# Substitutions in a nanobody designed against a bacterial methyltransferase

The target is a bacterial type 11 methyltransferase: MPHRCPWYLGYVLINPLRKLLQHPAKLLTPHVRPGFRVLEPGPGMGYFTLELARLVGPTGKVHVVDIEPRMLSALGRRAESKGLEKRIDMRLGRETSLGVGDLPGEIDFVLAFAVVHELGDAANFFREAAAAMKSGATLLLAEPAGHVSEALFAEECAAAKIAGLVAVDRPDIWRSHAAVFAKP

The starting nanobody, numbered sequentially along its chain, is: QVQLVESGGGLVQAGGSLRLSCAASGRIDGSYGTGWFRQAPGKEREFVAVVSRSGGFTDYAHSVKGRFTISRDNAKNTVYLQMNSLKPEDTAVYYCAVLAPLPPGGVKFYWGQGTQVTVSS

Computed backbone of the complex, before any changes:
Amino acid sequence: MPHRCPWYLGYVLINPLRKLLQHPAKLLTPHVRPGFRVLEPGPGMGYFTLELARLVGPTGKVHVVDIEPRMLSALGRRAESKGLEKRIDMRLGRETSLGVGDLPGEIDFVLAFAVVHELGDAANFFREAAAAMKSGATLLLAEPAGHVSEALFAEECAAAKIAGLVAVDRPDIWRSHAAVFAKP
Amino acid sequence: QVQLVESGGGLVQAGGSLRLSCAASGRIDGSYGTGWFRQAPGKEREFVAVVSRSGGFTDYAHSVKGRFTISRDNAKNTVYLQMNSLKPEDTAVYYCAVLAPLPPGGVKFYWGQGTQVTVSS
């Protein structure tokens, strides 16, 4: 799961999806309600993170994981400026682990947006995410269609299924390959 | 509210076929669809196949793709699993489940009681 992309390269890789970043609520409101505990690996600049924090409300929590400390520091400052910092749990991840072993069965929703294709071990990612998810929790997997091929996306979906997740939807998300999985 | 009754299980020789049925009574508005799962002795329940409510989306576990076909008959409120080229490792209790969204966010699984499939060498 090493994420080696510099912060500016992250902008380049997801620039075709910038409309989603500008209006994150449309993507997220079908999946999140107040009180949810959410996991977001690879939050980038935190555009989805801040909206997730708004949506989960004061009783919810957004757990974010990144291997780049500068990304987490910038996210922290942005969250504080919006008064959302107490709803966000920032974690420094490792090449081999999301670092969420302390959250077994606690997560209501996982947002895997434009992150899995950068991981060295997608199978381990989905194994750890599935272990953290509650029964009935969902995971949204989305990848930029111009960067991630249908074949690579199918491999990511296969890894999610091996980890025990069930594909329940293929939402139409602008310029993306996307799937929603549920944990039985 | 929703009751699911599986049928069609039984004993079959390797290479044979069976057709499982999952008849639903009651109603769940806006379900994603219906799936089949199975549990062999000493193992965890695993996904086999799913079909959307409309029939337009299907998905299969790798181990059964090409051999099993899921389908639905909306007039009978029934989902079928056609199992061809059966192998001893397909031996399990097969469960159907309705997958109901809990908007916003979350899915409720409504499980049937299961039907035994045994594949002999």
């Amino acid at each position: 799961m090493p994420h080696r992309c510099p912060w500016y390269l992250g902008y380049v890789l997801i620039n075709p999806l910038r409309k989603l970043l500008q209006h994150p609520a449309k993507l997220l409101t079908p999946h999140v309600r107040p009180g949810f505990r959410v996991l977001e690996p690879g939050p980038g600049m935190g555009y989805f993170t801040l909206e997730l924090a708004r949506l989960v409300g004061p009783t919810g929590k957004v757990h974010v994981v990144d291997i780049e400390p500068r990304m987490l520091s910038a996210l922290g400052r942005r969250a504080e400026s919006k008064g959302l910092e107490k709803r966000i749990d920032m974690r420094l991840g490792r090449e081999t682990s999301l670092g969420v072993g302390d959250l077994p069965g606690e997560i209501d929703f996982v947002l895997a947006f434009a992150v899995v294709h950068e991981l060295g071990d997608a199978a381990n990612f989905f194994r750890e995410a599935a272990a953290a998810m509650k029964s009935g929790a969902t995971l949204l997997l989305a990848e930029p269609a111009g960067h991630v091929s249908e074949a690579l996306f199918a491999e990511e979906c296969a890894a999610a299924k091996i980890a025990g997740l069930v594909a329940v939807d293929r939402p139409d998300i602008w310029r993306s390959h996307a799937a929603v999985f549920a944990k039985p | 509210q929703v009751q699911l009754v599986e049928s069609g299980g039984g004993l079959v020789q390797a290479g044979g076929s069976l057709r499982l049925s999952c008849a639903a009574s009651g109603r769940i508005d806006g379900s994603y669809g219906t799936g089949w799962f199975r549990q062999a002795p000493g193992k965890e329940r695993e996904f086999v196949a799913v079909v959307s409510r409309s029939g337009g989306f299907t998905d299969y576990a790798h181990s059964v793709k090409g051999r099993f076909t899921i389908s639905r008959d909306n007039a009978k409120n029934t989902v079928y699993l056609q199992m061809n080229s059966l192998k001893p490792e397909d031996t399990a209790v097969y469960y159907c489940a309705v997958l109901a969204p809990l908007p916003p966010g979350g899915v409720k699984f409504y499980w049937g009681q299961g039907t035994q499939v045994t594949v002999s060498s």

All structures and binding effects described here are computed predictions, not experimental measurements.

## Round 1

With the binder's aspartate 59 changed to isoleucine, the target is predicted to be engaged far worse than by the parent sequence, here the starting nanobody. Asp59, in CDR2, rests against target Lys161 and forms a salt bridge with it. Isoleucine cannot pair with that charge, and the variant has no reliable modelled pose.

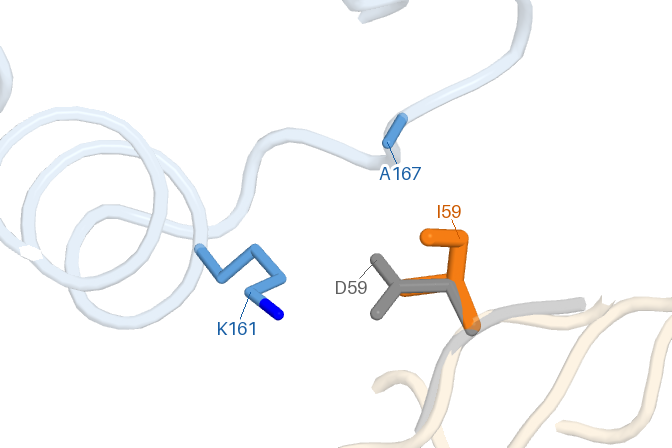
Aspartate 59 (gray) to isoleucine (orange), overlaid on the parent pose, with target Lys161 and Ala167 in blue. Throughout, dashed lines are the polar contacts of just the one model drawn; the description keeps to bonds found in a majority of the models.

## Round 2

Changing aspartate 59 to leucine makes predicted binding far weaker. Leucine resembles aspartate in shape but lacks the carboxylate that pairs with target Lys161, suggesting that shape alone is insufficient. The complex is too uncertain to assign new contacts.

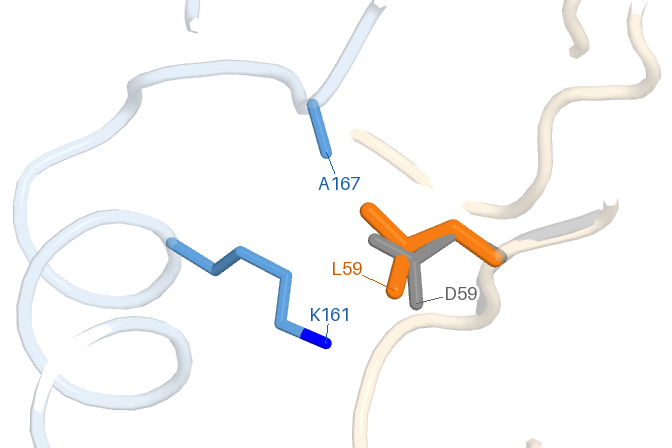
Aspartate 59 to leucine, overlaid on the parent pose, with target Lys161 and Ala167.

## Round 3

The substitution of aspartate 59 to glutamate is predicted to reduce affinity compared with the parent sequence. Glu59 keeps both the packing and the salt bridge with target Lys161, so the contacts do not explain the loss. The longer side chain may be costlier to hold in place.

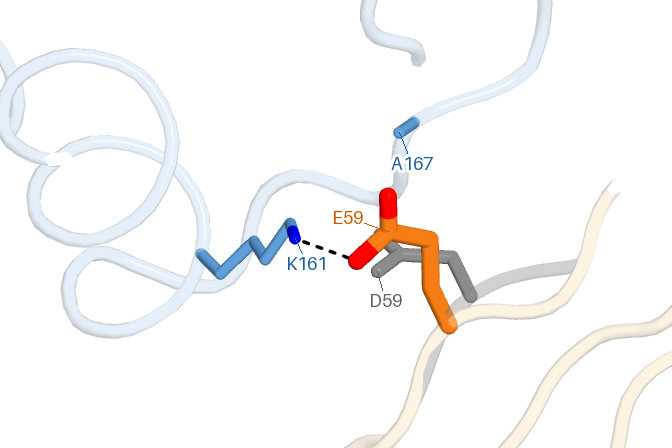
Aspartate 59 to glutamate, with target Lys161 and Ala167.

## Round 4

Proline 104 to threonine is evaluated, and the resulting nanobody is expected to bind about as tightly as the parent sequence, which is retained. Pro104, in CDR3, lies against target Val32 and Arg33, and its backbone hydrogen-bonds to Arg33. Thr104 only grazes target Arg33 and Phe36.

Backbone hydrogen bonds from binder Leu102 to target Arg33 and from binder Gly105 to target Pro30 also disappear, as does binder Phe37's contact with target Pro184. A new bond from the binder's Pro103 backbone to Arg33 may partly compensate.

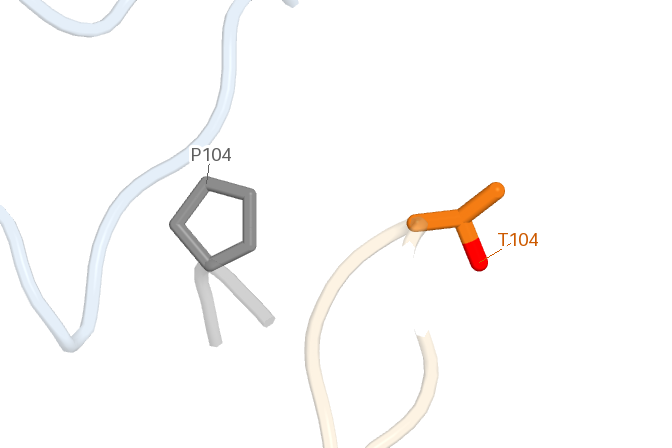
Proline 104 to threonine, with the parent overlaid on the new pose and no target residue near enough to draw.

## Round 5

With aspartate 59 changed to methionine, modelled engagement of the target is far worse than for the parent sequence. No dependable pose emerges. Despite its flexibility, methionine appears no better suited than the branched hydrophobic residues to replace the charged partner of target Lys161.

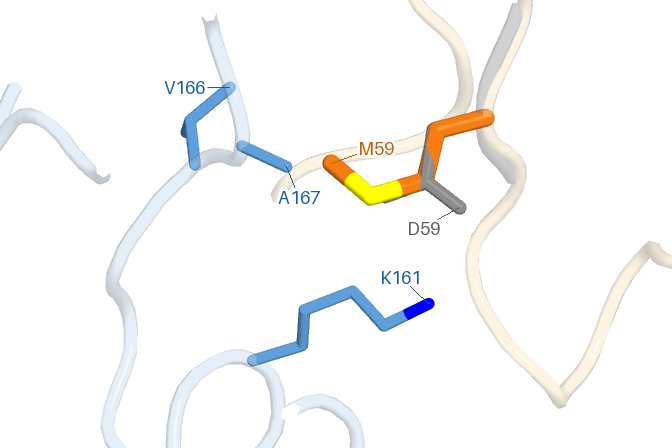
Aspartate 59 to methionine, overlaid on the parent pose, with target Lys161, Val166 and Ala167.

## Round 6

Changing glycine 105 to arginine makes computed binding much weaker. The backbone of Gly105, in CDR3, hydrogen-bonds to target Arg33 and to the backbone of target Pro30. The variant cannot be placed with confidence, but a bulky cation would plausibly crowd this close approach and repel Arg33.

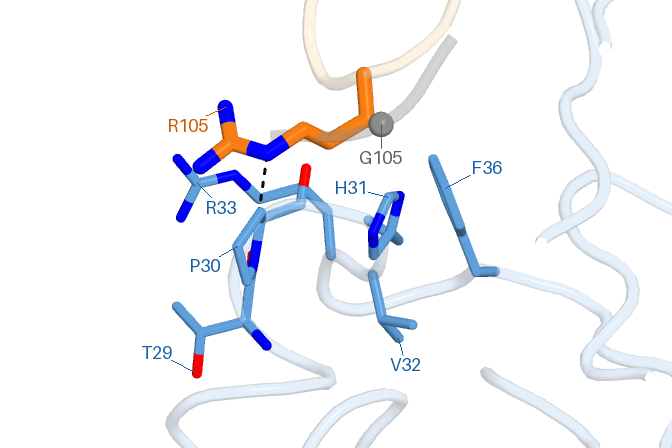
Glycine 105 to arginine, with target Thr29 through Arg33 and Phe36.

## Round 7

Relative to the parent sequence, phenylalanine 109 to isoleucine is predicted to reduce affinity sharply. Phe109, in CDR3, sits against Ala182, Lys183 and Pro184 at the target's C-terminus, whereas the variant's binding mode is uncertain. Isoleucine is also hydrophobic, so the ring's size and flat face probably matter.

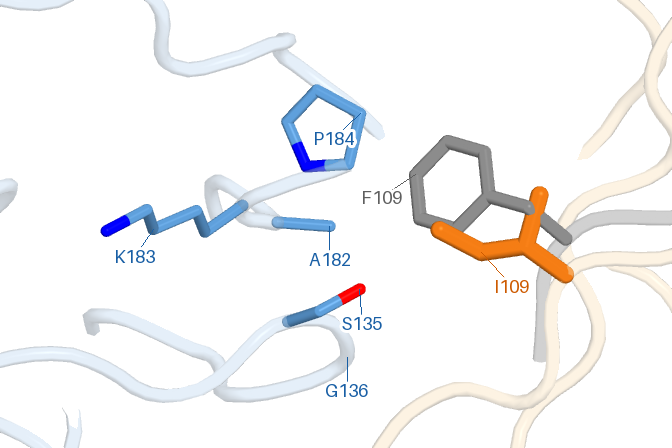
Phenylalanine 109 to isoleucine, with target residues including Ala182, Lys183 and Pro184.

## Round 8

The substitution evaluated is leucine 99 to isoleucine, and the result is a tighter predicted binder than the parent sequence. Leu99, in CDR3, only brushes target Val166 and Val168. Ile99 settles against Val168, and binder Val107 gains packing against target Gly136. Branching nearer the backbone may present nonpolar surface better to the strand carrying Val168. Ile99 is carried forward.

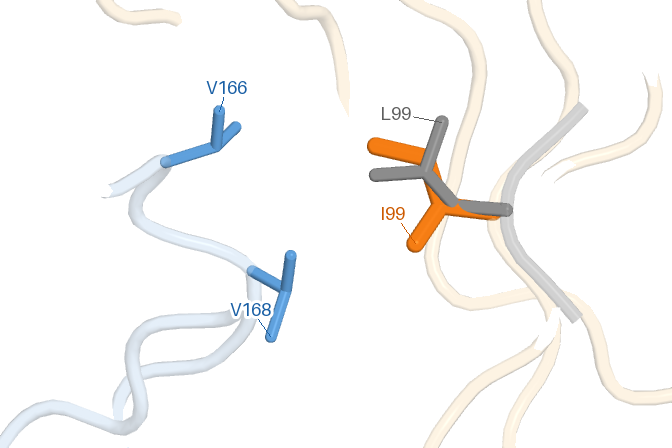
Leucine 99 to isoleucine, with target Val166 and Val168.

## Round 9

With aspartate 59 changed to proline, the target is expected to be engaged worse than by the new parent sequence. Pro59 makes only glancing contact with target Lys161 and Ala167. Lys161 loses both the salt bridge and a hydrogen bond to the backbone of binder Tyr60, which likely accounts for the decline. The contacts do not show why proline costs less than isoleucine, leucine or methionine.

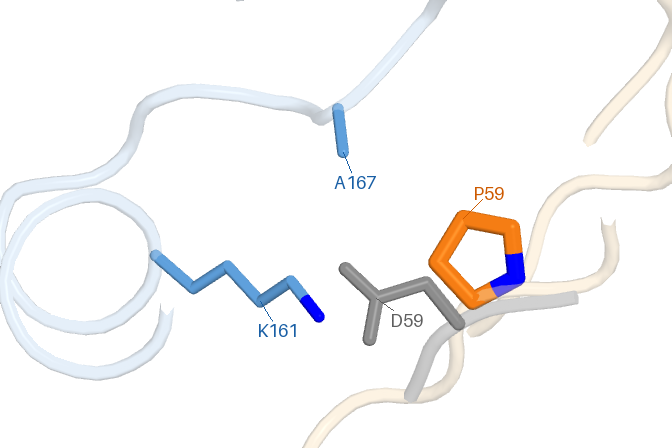
Aspartate 59 to proline, with target Lys161 and Ala167.

## Round 10

Changing alanine 100 to valine makes predicted binding stronger. Neither residue touches the target consistently, so direct contacts offer no explanation. The β-branched valine may steady CDR3 in its bound shape. Val100 joins Ile99 in the parent sequence.

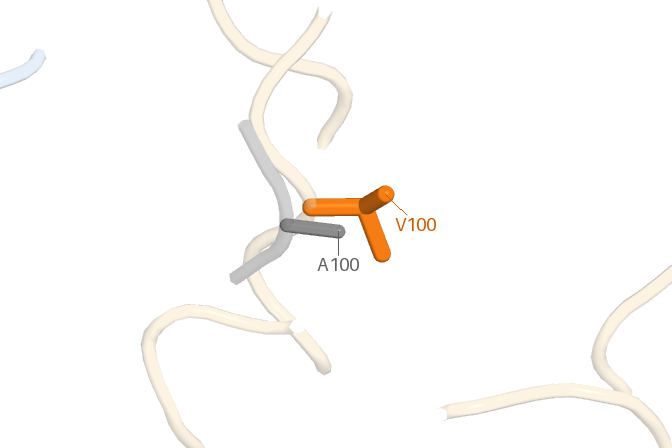
Alanine 100 to valine, with no target residue near enough to draw.

## Round 11

Valine 107 to asparagine, compared with the parent sequence, is predicted to reduce affinity. Val107, in CDR3, shares a backbone hydrogen bond with target Gly136 and fits against Gly136 and Ala182. Asn107 retains these contacts and adds hydrogen bonds to the target's Gly136 backbone and Thr138. The added bonds may not repay the cost of stripping water from an amide.

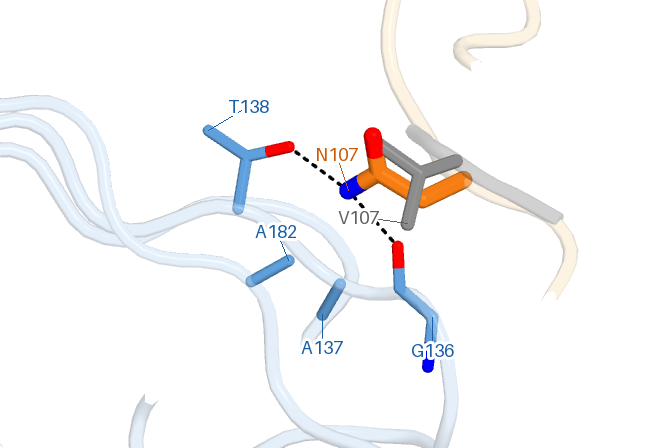
Valine 107 to asparagine, with target Gly136, Ala137, Thr138 and Ala182.

## Round 12

This round evaluates isoleucine 99 to asparagine, which gives a far looser modelled binder than the parent sequence. Asn99 still meets target Val168, while the packing of binder Val107 shifts from target Gly136 to Thr138. A polar amide is probably a poor partner for the hydrocarbon side chain of Val168, even when they touch.

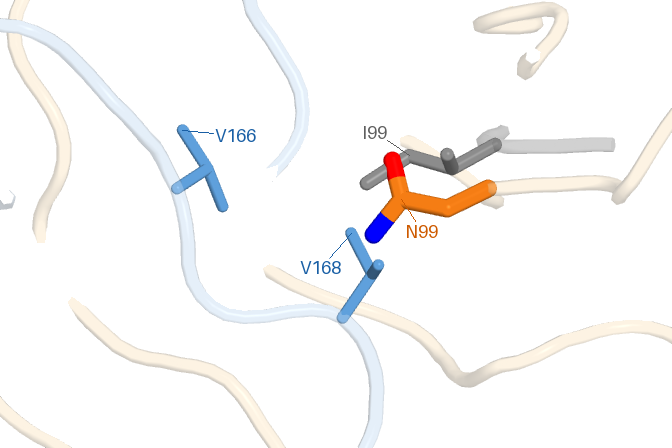
Isoleucine 99 to asparagine, with target Val166 and Val168.

## Round 13

With proline 103 changed to glutamate, the target is predicted to be engaged about as well as by the parent sequence. Either residue at this CDR3 position only skims target Arg33, and glutamate forms no salt bridge with it. Binder Pro104 gains contact with target Pro30 without evident benefit. Position 103 appears peripheral, and proline stays.

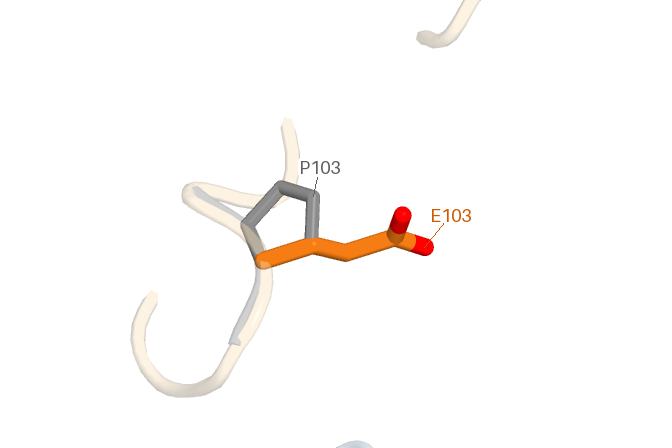
Proline 103 to glutamate, with no target residue near enough to draw.

## Round 14

Changing glycine 106 to aspartate makes expected binding far weaker. Gly106, in CDR3, lightly touches target Phe36, Gly136 and Thr138. Asp106 forms a salt bridge with target Arg33 but approaches the like charge of target Asp108. Binder Leu102 and Gly105 lose their backbone hydrogen bonds to Arg33, although Gly105 gains one to Thr138. Repulsion and the disturbed backbone bonds probably outweigh the new ion pair.

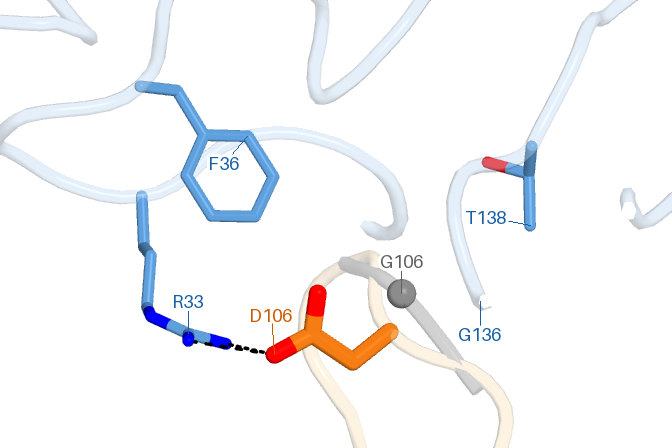
Glycine 106 to aspartate, with target Arg33, Phe36, Gly136 and Thr138.

## Round 15

Isoleucine 99 to lysine is predicted to reduce affinity greatly compared with the parent sequence. Ile99 makes nonpolar contact with target Val168, while the variant yields no trustworthy pose. Burying a charge there is likely to be costly, consistent with the asparagine result.

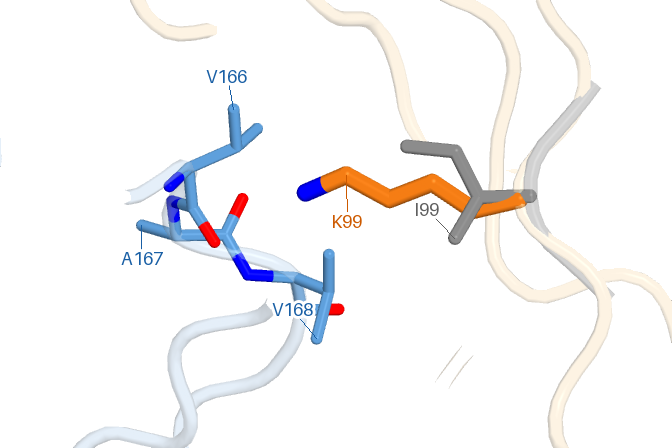
Isoleucine 99 to lysine, overlaid on the parent pose, with target Val166, Ala167 and Val168.

## Round 16

The binder's glycine 33 is changed to valine, and the resulting nanobody is predicted to bind more tightly than the parent sequence. Gly33, in CDR1, has no persistent target contact. Val33 reaches target Val168, which binder Phe57 now also contacts. Binder Tyr32 loses its packing against target Val168 and Asp169, as does binder Phe37 against target Pro184. Better nonpolar enclosure of Val168 may outweigh those losses. Val33 is kept.

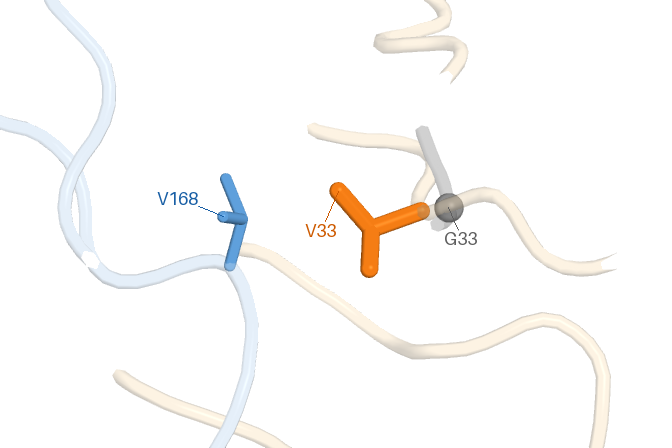
Glycine 33 to valine, with target Val168.

## Final design and interface preferences

The best design combines glycine 33 to valine, leucine 99 to isoleucine and alanine 100 to valine, and is predicted to bind far better than the starting nanobody, with a confidently modelled interface.

Its sequence is: QVQLVESGGGLVQAGGSLRLSCAASGRIDGSYVTGWFRQAPGKEREFVAVVSRSGGFTDYAHSVKGRFTISRDNAKNTVYLQMNSLKPEDTAVYYCAVIVPLPPGGVKFYWGQGTQVTVSS

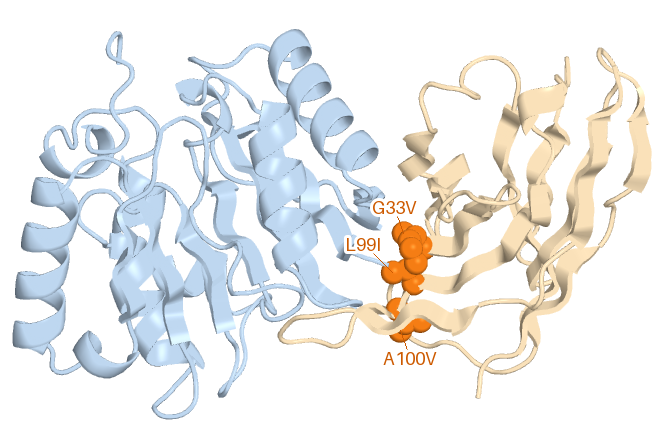
The final complex, with the target pale blue, the binder pale orange and the substituted side chains as orange spheres.

The predictions favor nonpolar cover for the target's Val166–Val168 strand. Binder Val33, Phe57 and Ile99 surround Val168, while framework Phe37 and Phe47 cover Val166. Beside target Ala182, they favor the binder's aromatic Phe109 and small, hydrophobic Val107, whose backbone pairs with target Gly136. Binder Val100 appears to help indirectly.

Among polar contacts, the predictions favor a short acidic side chain at binder position 59, opposite target Lys161. The binder backbone at 102, 104 and 105 holds the target's Pro30–Arg33 loop, with glycine preferred at 105 and 106 over the replacements tried. Glutamate at 103 and threonine at 104 are each tolerated.

The predictions argue against replacing binder Asp59, removing the ring at 109, or placing polar residues at 99 and 107 or charged ones at 105 and 106. An added hydrogen bond or salt bridge does not by itself ensure better predicted binding.